# Editing an antibody against a bacterial biotin carrier protein

The target was the biotin carboxyl carrier protein of bacterial acetyl-CoA carboxylase.

Target sequence: GHTVKSPMVGTFYRASNPGAKPFVEIGDTIKEGETICIVEAMKILNEIEADKSGTVTKILVDNGQAVEYGQPLYVIE

Starting antibody Fv, numbered sequentially along each chain: VH: QVQLKESGPGLVAPSQSLSITCTVSGFSGILKRMNWVRQPPEKGLEWLGMIHSNSRTDYNSALKSRLSITKDNSKSQVFLKMNSLQTDDTARYYCAMEENLQGFQYWGQGTLVTVSA VL: NIMMTQSPSSLAVSAGEKVTMSCKSSQSLYNSFFNINYLAWYQQKPGQSPKLLIYWASNRASGVPDRFTGSGSGTDFTLTINSVQTEDLAVYYCHQSYSGNTFGGGTKLEIK

Predicted starting complex, target first:
């Protein structure tokens, strides 16, 4: 499957605030350009968009986890 | 530059439905965090609802049963439908866009809707 | 639902004076993911659409003069205008976006 990778260094979040519904969950069908997570860096909240359409089969990172440029975040098929 | 413009019916009879279109120019792609806000004459702002990039909607709980927000990304348009209008639904209706979770940066001019027999 | 209460409902000051206005929420607006408060302030001049002034309680939006200062956290927030100008005649609204969206009732600022 295709891996959606972080375009930047930062901290990964699945939702806009604690307790909010995640942008995507396993089993969701998503389209290129849809918001799938936030990567926060230096007080900038970057809404990360899907780079390809597909169905989310895995979520590889958790809220509050540091991520690097190119780090896999999601698997879609 | 991103610009928003509302287009609505102007005058609506009680018990009828309202349909308003927000057209977004200066933007292409998936519309996200598009909001509807109304303001009765001489009164404050009331949030009605929003639509997310994946088309999930959130509504003002007091009005949820009467509201429907949809969009057409290919036309860069967001639609508000409100059922069972009464005279106290008379207001200026705005669309607004939120970027980066930083509040509503872009607002349309609003369109006046008068509900009168 | 989060309730938003603004005070005073109106006030009048002379140009050059300092103005403060209050916004209180019924629940905390603090977001622990990002260490920010989901509180914004808008200015609405007569006959115009609202304009974003402040986001995340204290960040000025682009193009907003530095005489506008937002402060506070949790449930208590303040908008301050350090030296009021005649063009600041407007109604000012606070807005929470922590859970749903709610505007305060507004504070009308008049210039004597």
């Amino acid at each position: 499957g295709h891996t959606v990778k972080s375009p930047m260094v930062g901290t990964f979040y699945r939702a806009s605030n604690p307790g909010a519904k995640p942008f995507v969950e396993i089993g969701d069908t998503i389209k290129e350009g849809e918001t799938i997570c936030i990567v926060e860096a230096m007080k900038i909240l970057n809404e990360i968009e899907a780079d390809k359409s597909g169905t989310v089969t895995k979520i590889l990172v958790d809220n509050g986890q540091a991520v690097e440029y190119g780090q896999p975040l999601y698997v879609i098929e | 530059q991103v610009q928003l413009k509302e287009s609505g019916p102007g005058l609506v009879a009680p018990s009828q439905s309202l349909s308003i279109t927000c057209t977004v120019s200066g933007f292409s792609g998936i519309l996200k965090r598009m909001n509807w806000v109304r303001q009765p004459p001489e009164k404050g702002l009331e949030w009605l609802g929003m639509i997310h990039s994946n088309s999930r909607t959130d509504y003002n709980s007091a009005l949820k049963s009467r509201l429907s927000i949809t969009k057409d990304n290919s036309k860069s348009q967001v639609f508000l439908k409100m059922n069972s209008l009464q005279t106290d639904d008379t207001a200026r209706y705005y669309c607004a866009m939120e970027e980066n979770l930083q509040g509503f940066q872009y607002w349309g001019q609003g369109t006046l809707v008068t509900v009168s027999a | 639902n989060i309730m938003m209460t603004q005070s005073p409902s109106s006030l009048a000051v002379s140009a050059g004076e300092k103005v403060t206005m209050s916004c209180k929420s019924s629940q905390s607006l603090y977001n622990s993911f990002f260490n920010i408060n989901y509180l914004a302030w808008y200015q609405q001049k007569p006959g115009q659409s609202p304009k974003l002034l402040i986001y995340w309680a204290s960040n000025r939006a682009s193009g907003v003069p530095d005489r506008f200062t937002g402060s506070g956290s949790g449930t208590d927030f303040t908008l301050t205008i350090n030296s009021v100008q005649t063009e600041d005649l407007a109604v000012y609204y606070c807005h929470q976006s922590y859970s749903g969206n709610t505007f305060g009732g507004g504070t009308k600022l008049e210039i004597k």

All structures and effects on binding here were computed, with each outcome reflecting how a predicted interface scored rather than any measurement.

## Trial 1: Light-chain F33H and W56D

Light-chain F33H with W56D scored far below the parent sequence, the best design so far. F33 had rested against target Y13, N17, P18 and N63, whereas the smaller, more polar histidine kept only Y13. Position 56 traded packing on target L45 for a salt bridge to K43. Lost hydrophobic contact was a plausible cost of either edit.

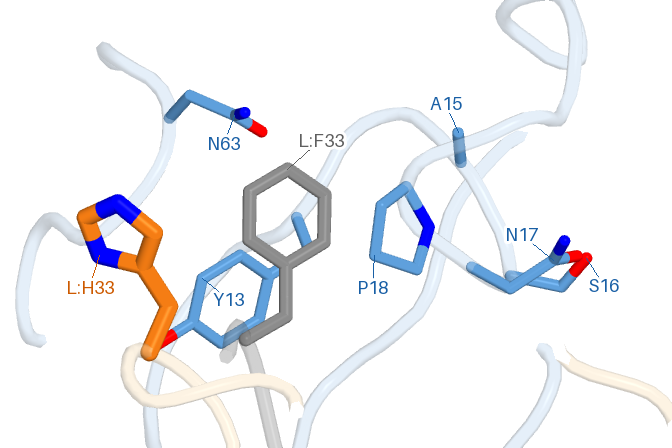
Light-chain F33H near target Y13, N17, P18 and N63, with the old side chain gray, the new one orange and target residues blue. In every panel, a dashed line is a polar contact in that particular model; a bond that most other predictions lack is treated as absent in the text.

## Trial 2: Light-chain F34L

Light-chain F34L fell far below the parent sequence. In CDR-L1, F34 had covered target Y13, I38, E40 and L45, a largely hydrophobic strand surface. With leucine, the antibody could not be placed reliably, suggesting that this patch needed the breadth of a ring.

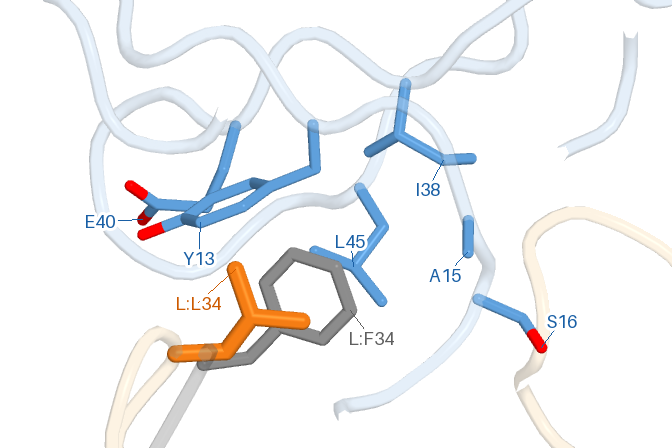
Light-chain F34L beside target Y13, I38, E40 and L45.

## Trial 3: Heavy-chain S53D and light-chain F34I

Pairing heavy-chain S53D with light-chain F34I scored far below the parent sequence. No dependable complex emerged. Besides removing the F34 ring, the pair replaced a serine that had hydrogen-bonded to the target T35 backbone, putting a negative charge where it might repel target E34. Either edit could have been responsible.

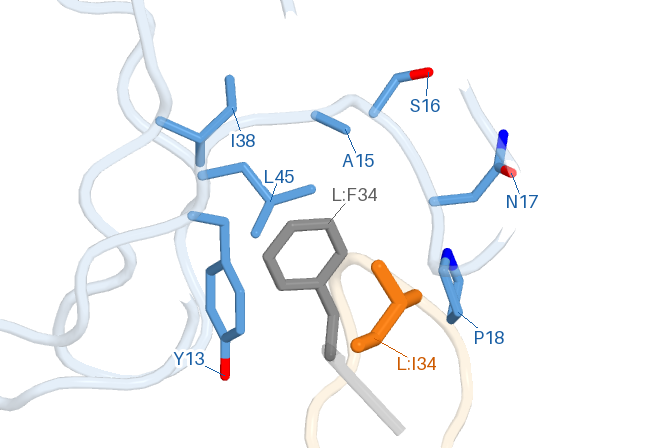
Light-chain F34I near target Y13, I38 and L45.

## Trial 4: Light-chain S32A

Light-chain S32A scored about level with the parent sequence and was not kept. Serine and alanine both merely grazed target P18, so the hydroxyl appeared to contribute little.

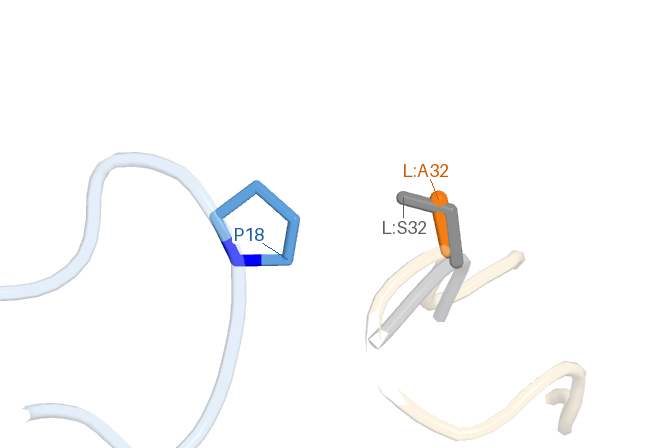
Light-chain S32A next to target P18.

## Trial 5: Heavy-chain I30V and R33I

Heavy-chain I30V plus R33I landed far below the parent sequence. In CDR-H1, I30 had lain against target G33, and R33 had formed a salt bridge with target E47. The variant's placement was too uncertain to read contacts. Losing the charge pair was a likely cause, though the shorter valine may also have mattered.

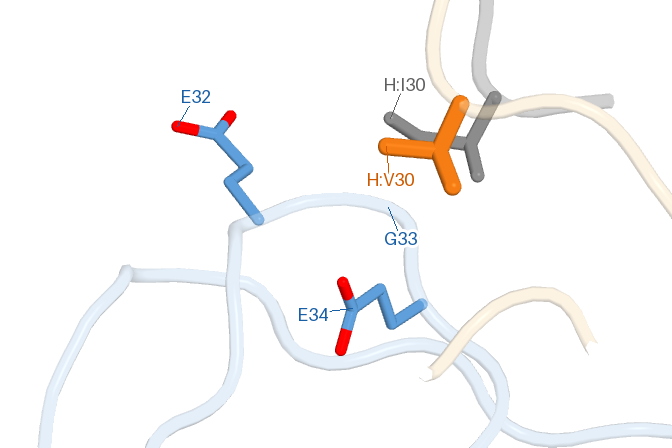
Heavy-chain I30V near target E32, G33 and E34.

## Trial 6: Light-chain F33W

Light-chain F33W scored above the parent sequence and replaced it. Tryptophan still met target Y13, N17, P18 and N63, and its larger ring also reached A15 and S16. That wider coverage apparently outweighed the loss of backbone hydrogen bonds from position 33 to target Y13 and from light-chain Y98 to target N17.

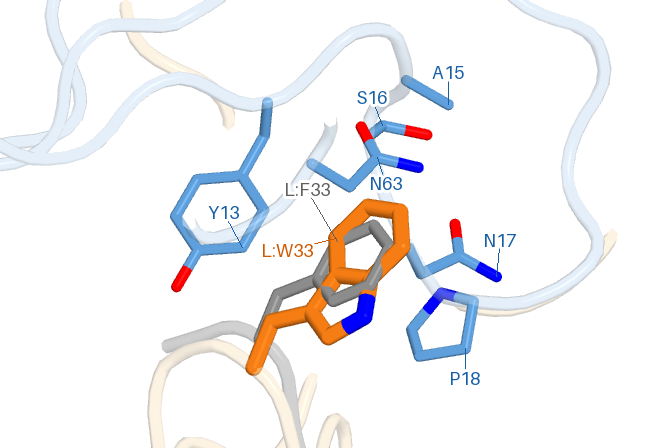
Light-chain F33W with target Y13, A15, S16, N17, P18 and N63.

## Trial 7: Heavy-chain I30L and N54Y

Heavy-chain I30L and N54Y together scored below the parent sequence. Leucine met target G33 just as isoleucine had. In CDR-H2, N54 had only brushed target F23 and E34, while tyrosine pressed against K31 and E34. The added contact did not explain the drop.

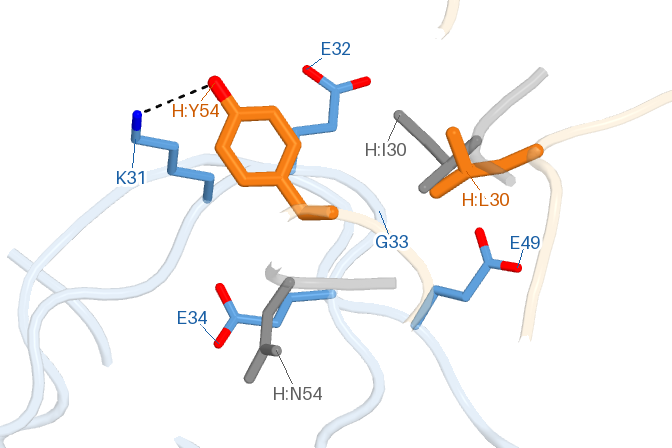
Heavy-chain I30L and N54Y near target K31, G33 and E34, with the old binder laid onto the new pose.

## Trial 8: Light-chain N35D and W56L

With light-chain N35D and W56L, the design rose above the parent sequence, and both edits were carried forward. N35 had made a backbone hydrogen bond to target K43, whereas aspartate packed against that lysine and paired with its positive charge. Position 56 gave up target L45, but heavy-chain N100 picked it up, and heavy-chain L101 reached target I38. The salt bridge was an appealing explanation, although it was not tested alone.

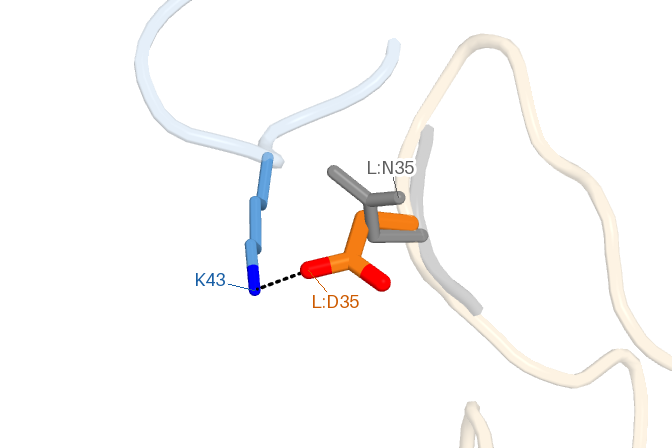
Light-chain N35D beside target K43.

## Trial 9: Heavy-chain Q102L and light-chain W33F

Heavy-chain Q102L combined with light-chain W33F scored far below the parent sequence. Q102 had skimmed target K43, I44 and L45, while leucine made no lasting contact. Phenylalanine regained the backbone hydrogen bond to target Y13 but let go of A15 and S16. Packing by heavy-chain N100 and light-chain D35 also disappeared, so the cost may have been spread across the interface.

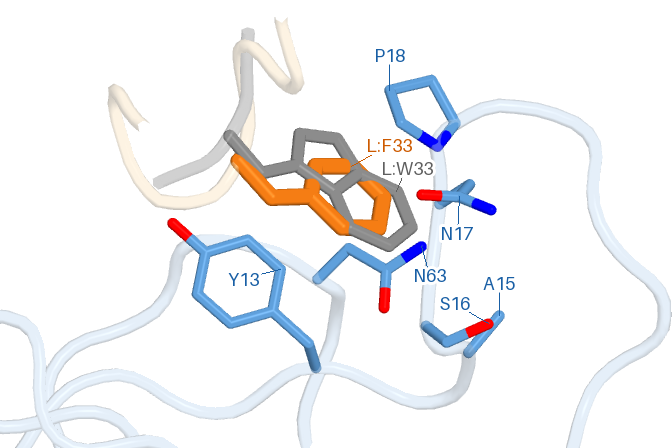
Light-chain W33F near target Y13, A15, S16, N17 and P18.

## Trial 10: Light-chain Y38R and L56W

Light-chain Y38R with L56W scored above the parent sequence and took its place. Y38 had hydrogen-bonded to the target S16 backbone and leaned on N17; arginine hydrogen-bonded to N17 instead. The restored W56 again covered target L45, while heavy-chain N100 and L101 lost the contacts gained in trial 8. A long hydrogen-bond donor by the polar loop and a ring on the leucine could each have helped.

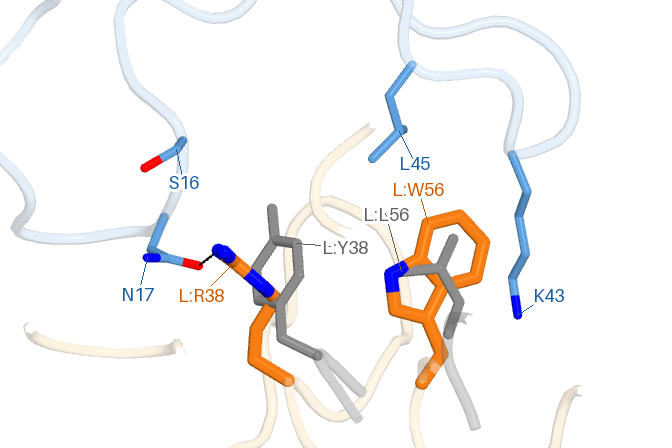
Light-chain Y38R and L56W with target S16, N17, K43 and L45.

## Trial 11: Heavy-chain L101K

Heavy-chain L101K came in below the parent sequence. This CDR-H3 leucine had sat against target S16 and L45. Lysine kept L45 and formed a salt bridge with target E47, but lost S16, and light-chain R38 lost its hydrogen bond to target N17. Since heavy-chain R33 already paired with E47, another positive charge may have offered little in return.

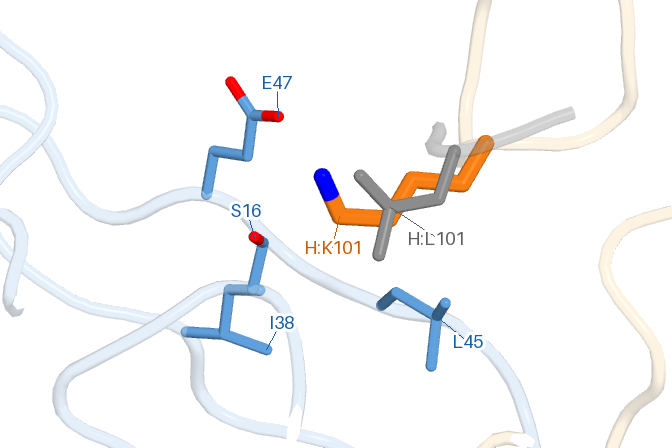
Heavy-chain L101K among target S16, I38, L45 and E47.

## Trial 12: Heavy-chain N54F and light-chain N31I

The combination of heavy-chain N54F and light-chain N31I scored far below the parent sequence. Phenylalanine lay against target K31 and E34, as tyrosine had. N31 had hydrogen-bonded to target N17 and the S16 backbone, while nonpolar isoleucine only rested on N17. Light-chain R38 lost its bond to N17 too. Disrupting this polar network probably hurt, though the ring at 54 may have shared the blame.

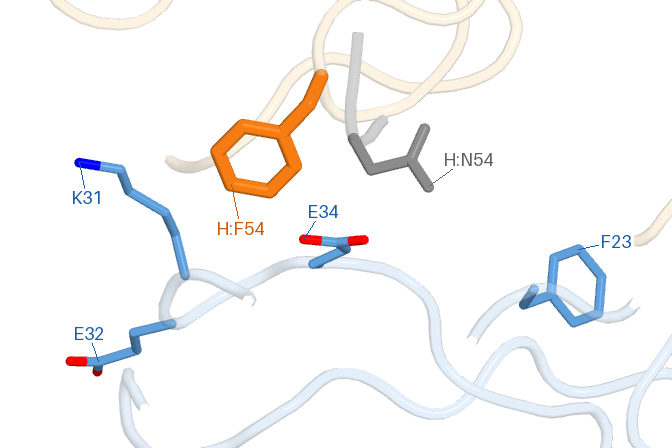
Heavy-chain N54F near target F23, K31, E32 and E34.

## Trial 13: Light-chain W33F and Y98F

Light-chain W33F with Y98F roughly matched the parent sequence, which stayed in place. F33 lost target S16 and N63 but kept A15 and regained the backbone hydrogen bond to Y13. Lacking a hydroxyl, F98 no longer bonded to the target P18 backbone, though it still held N17. Tryptophan's advantage at 33 thus seemed to depend on the surrounding residues.

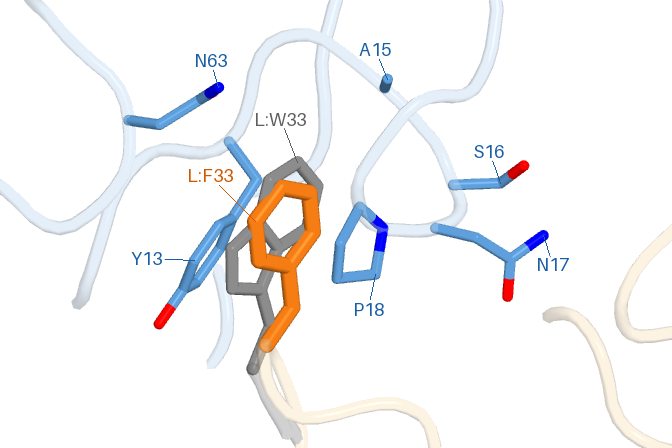
Light-chain W33F beside target Y13, A15, S16, N17, P18 and N63.

## Trial 14: Heavy-chain N100S and light-chain R38W

Heavy-chain N100S plus light-chain R38W scored below the parent sequence. Position 100 stayed at the fringe of target L45, and tryptophan both hydrogen-bonded to and packed against target N17. Heavy-chain L101 shifted from target S16 to I38, perhaps crowded by the ring, but the contacts gave no clear cause.

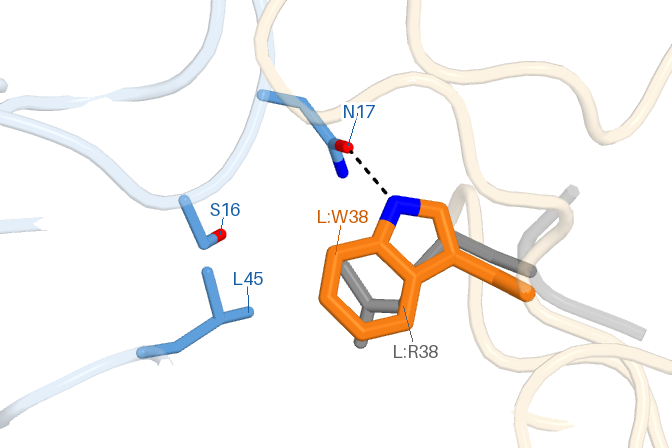
Light-chain R38W near target S16, N17 and L45.

## Trial 15: Heavy-chain E98D and E99P

Heavy-chain E98D and E99P lifted the design above the parent sequence, and both were kept. Neither glutamate had consistently touched the target, nor did D98, and P99 only grazed target E47. Direct contacts did not explain the gain. Proline may have stiffened CDR-H3, or removing a negative charge may have eased the approach to E47.

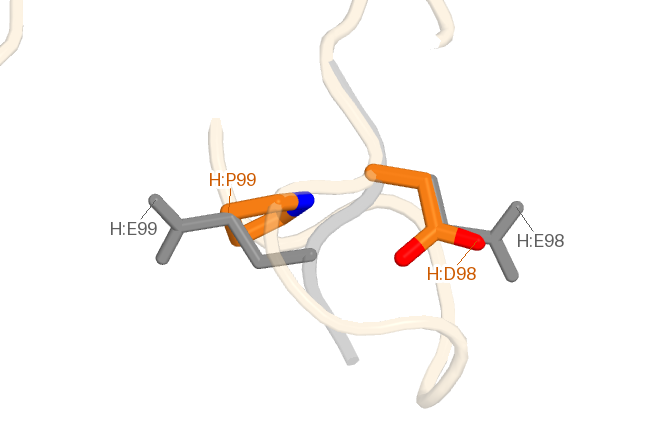
Heavy-chain E98D and E99P, with no target residue close enough to be drawn.

## Trial 16: Heavy-chain R33K and light-chain R38V

Heavy-chain R33K with light-chain R38V scored far below the parent sequence. The arginines had supplied a salt bridge to target E47 and a hydrogen bond to target N17, respectively, and neither replacement held a stable contact. Heavy-chain K32 also lost E47. Lysine kept the charge, but may have lacked arginine's reach and hydrogen-bonding geometry.

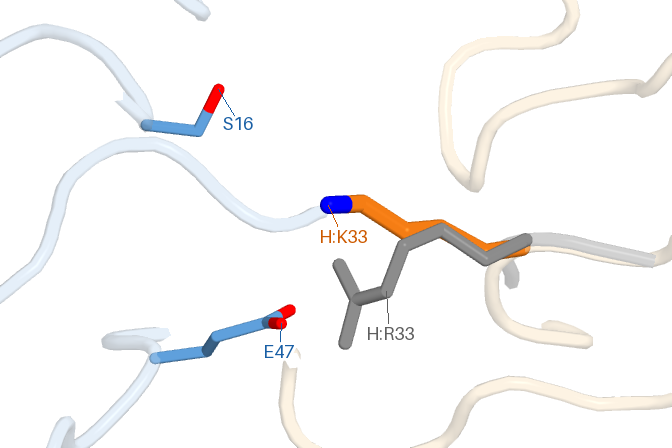
Heavy-chain R33K near target S16 and E47.

## What this target wants from a binder

The best design came from trial 15 and scored far above the start, with a confidently predicted interface. It carried light-chain F33W, N35D and Y38R, plus heavy-chain E98D and E99P.

Final sequence: VH: QVQLKESGPGLVAPSQSLSITCTVSGFSGILKRMNWVRQPPEKGLEWLGMIHSNSRTDYNSALKSRLSITKDNSKSQVFLKMNSLQTDDTARYYCAMDPNLQGFQYWGQGTLVTVSA VL: NIMMTQSPSSLAVSAGEKVTMSCKSSQSLYNSWFDINRLAWYQQKPGQSPKLLIYWASNRASGVPDRFTGSGSGTDFTLTINSVQTEDLAVYYCHQSYSGNTFGGGTKLEIK

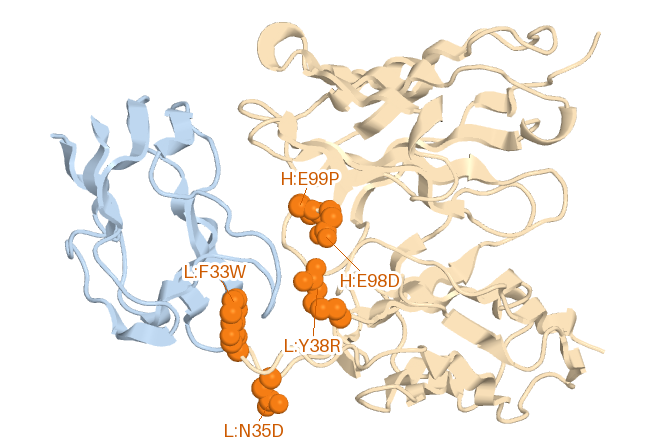
The final complex, with the target pale blue, the binder pale orange and side chains that differ from the start as orange spheres.

The predictions favored hydrophobic cover over the target's Y13, I38 and L45, supplied by aromatic light-chain F34 and W56 and by heavy-chain L101. The target's A15 to P18 loop suited a large ring at light-chain 33, tryptophan or in some settings phenylalanine, with hydrogen bonds from light-chain N31 and R38.

Complementary charges completed the modelled interface: light-chain D35 against target K43, and heavy-chain K32 and R33 against target E47. Heavy-chain D98 and P99 were favored as a pair, despite scarcely touching the target.

The clearest edits to avoid, by these predictions, were leucine at light-chain 34 and lysine at heavy-chain 101. Designs that replaced heavy-chain R33 or light-chain N31, or put a ring at heavy-chain 54, also scored lower, though always alongside another edit.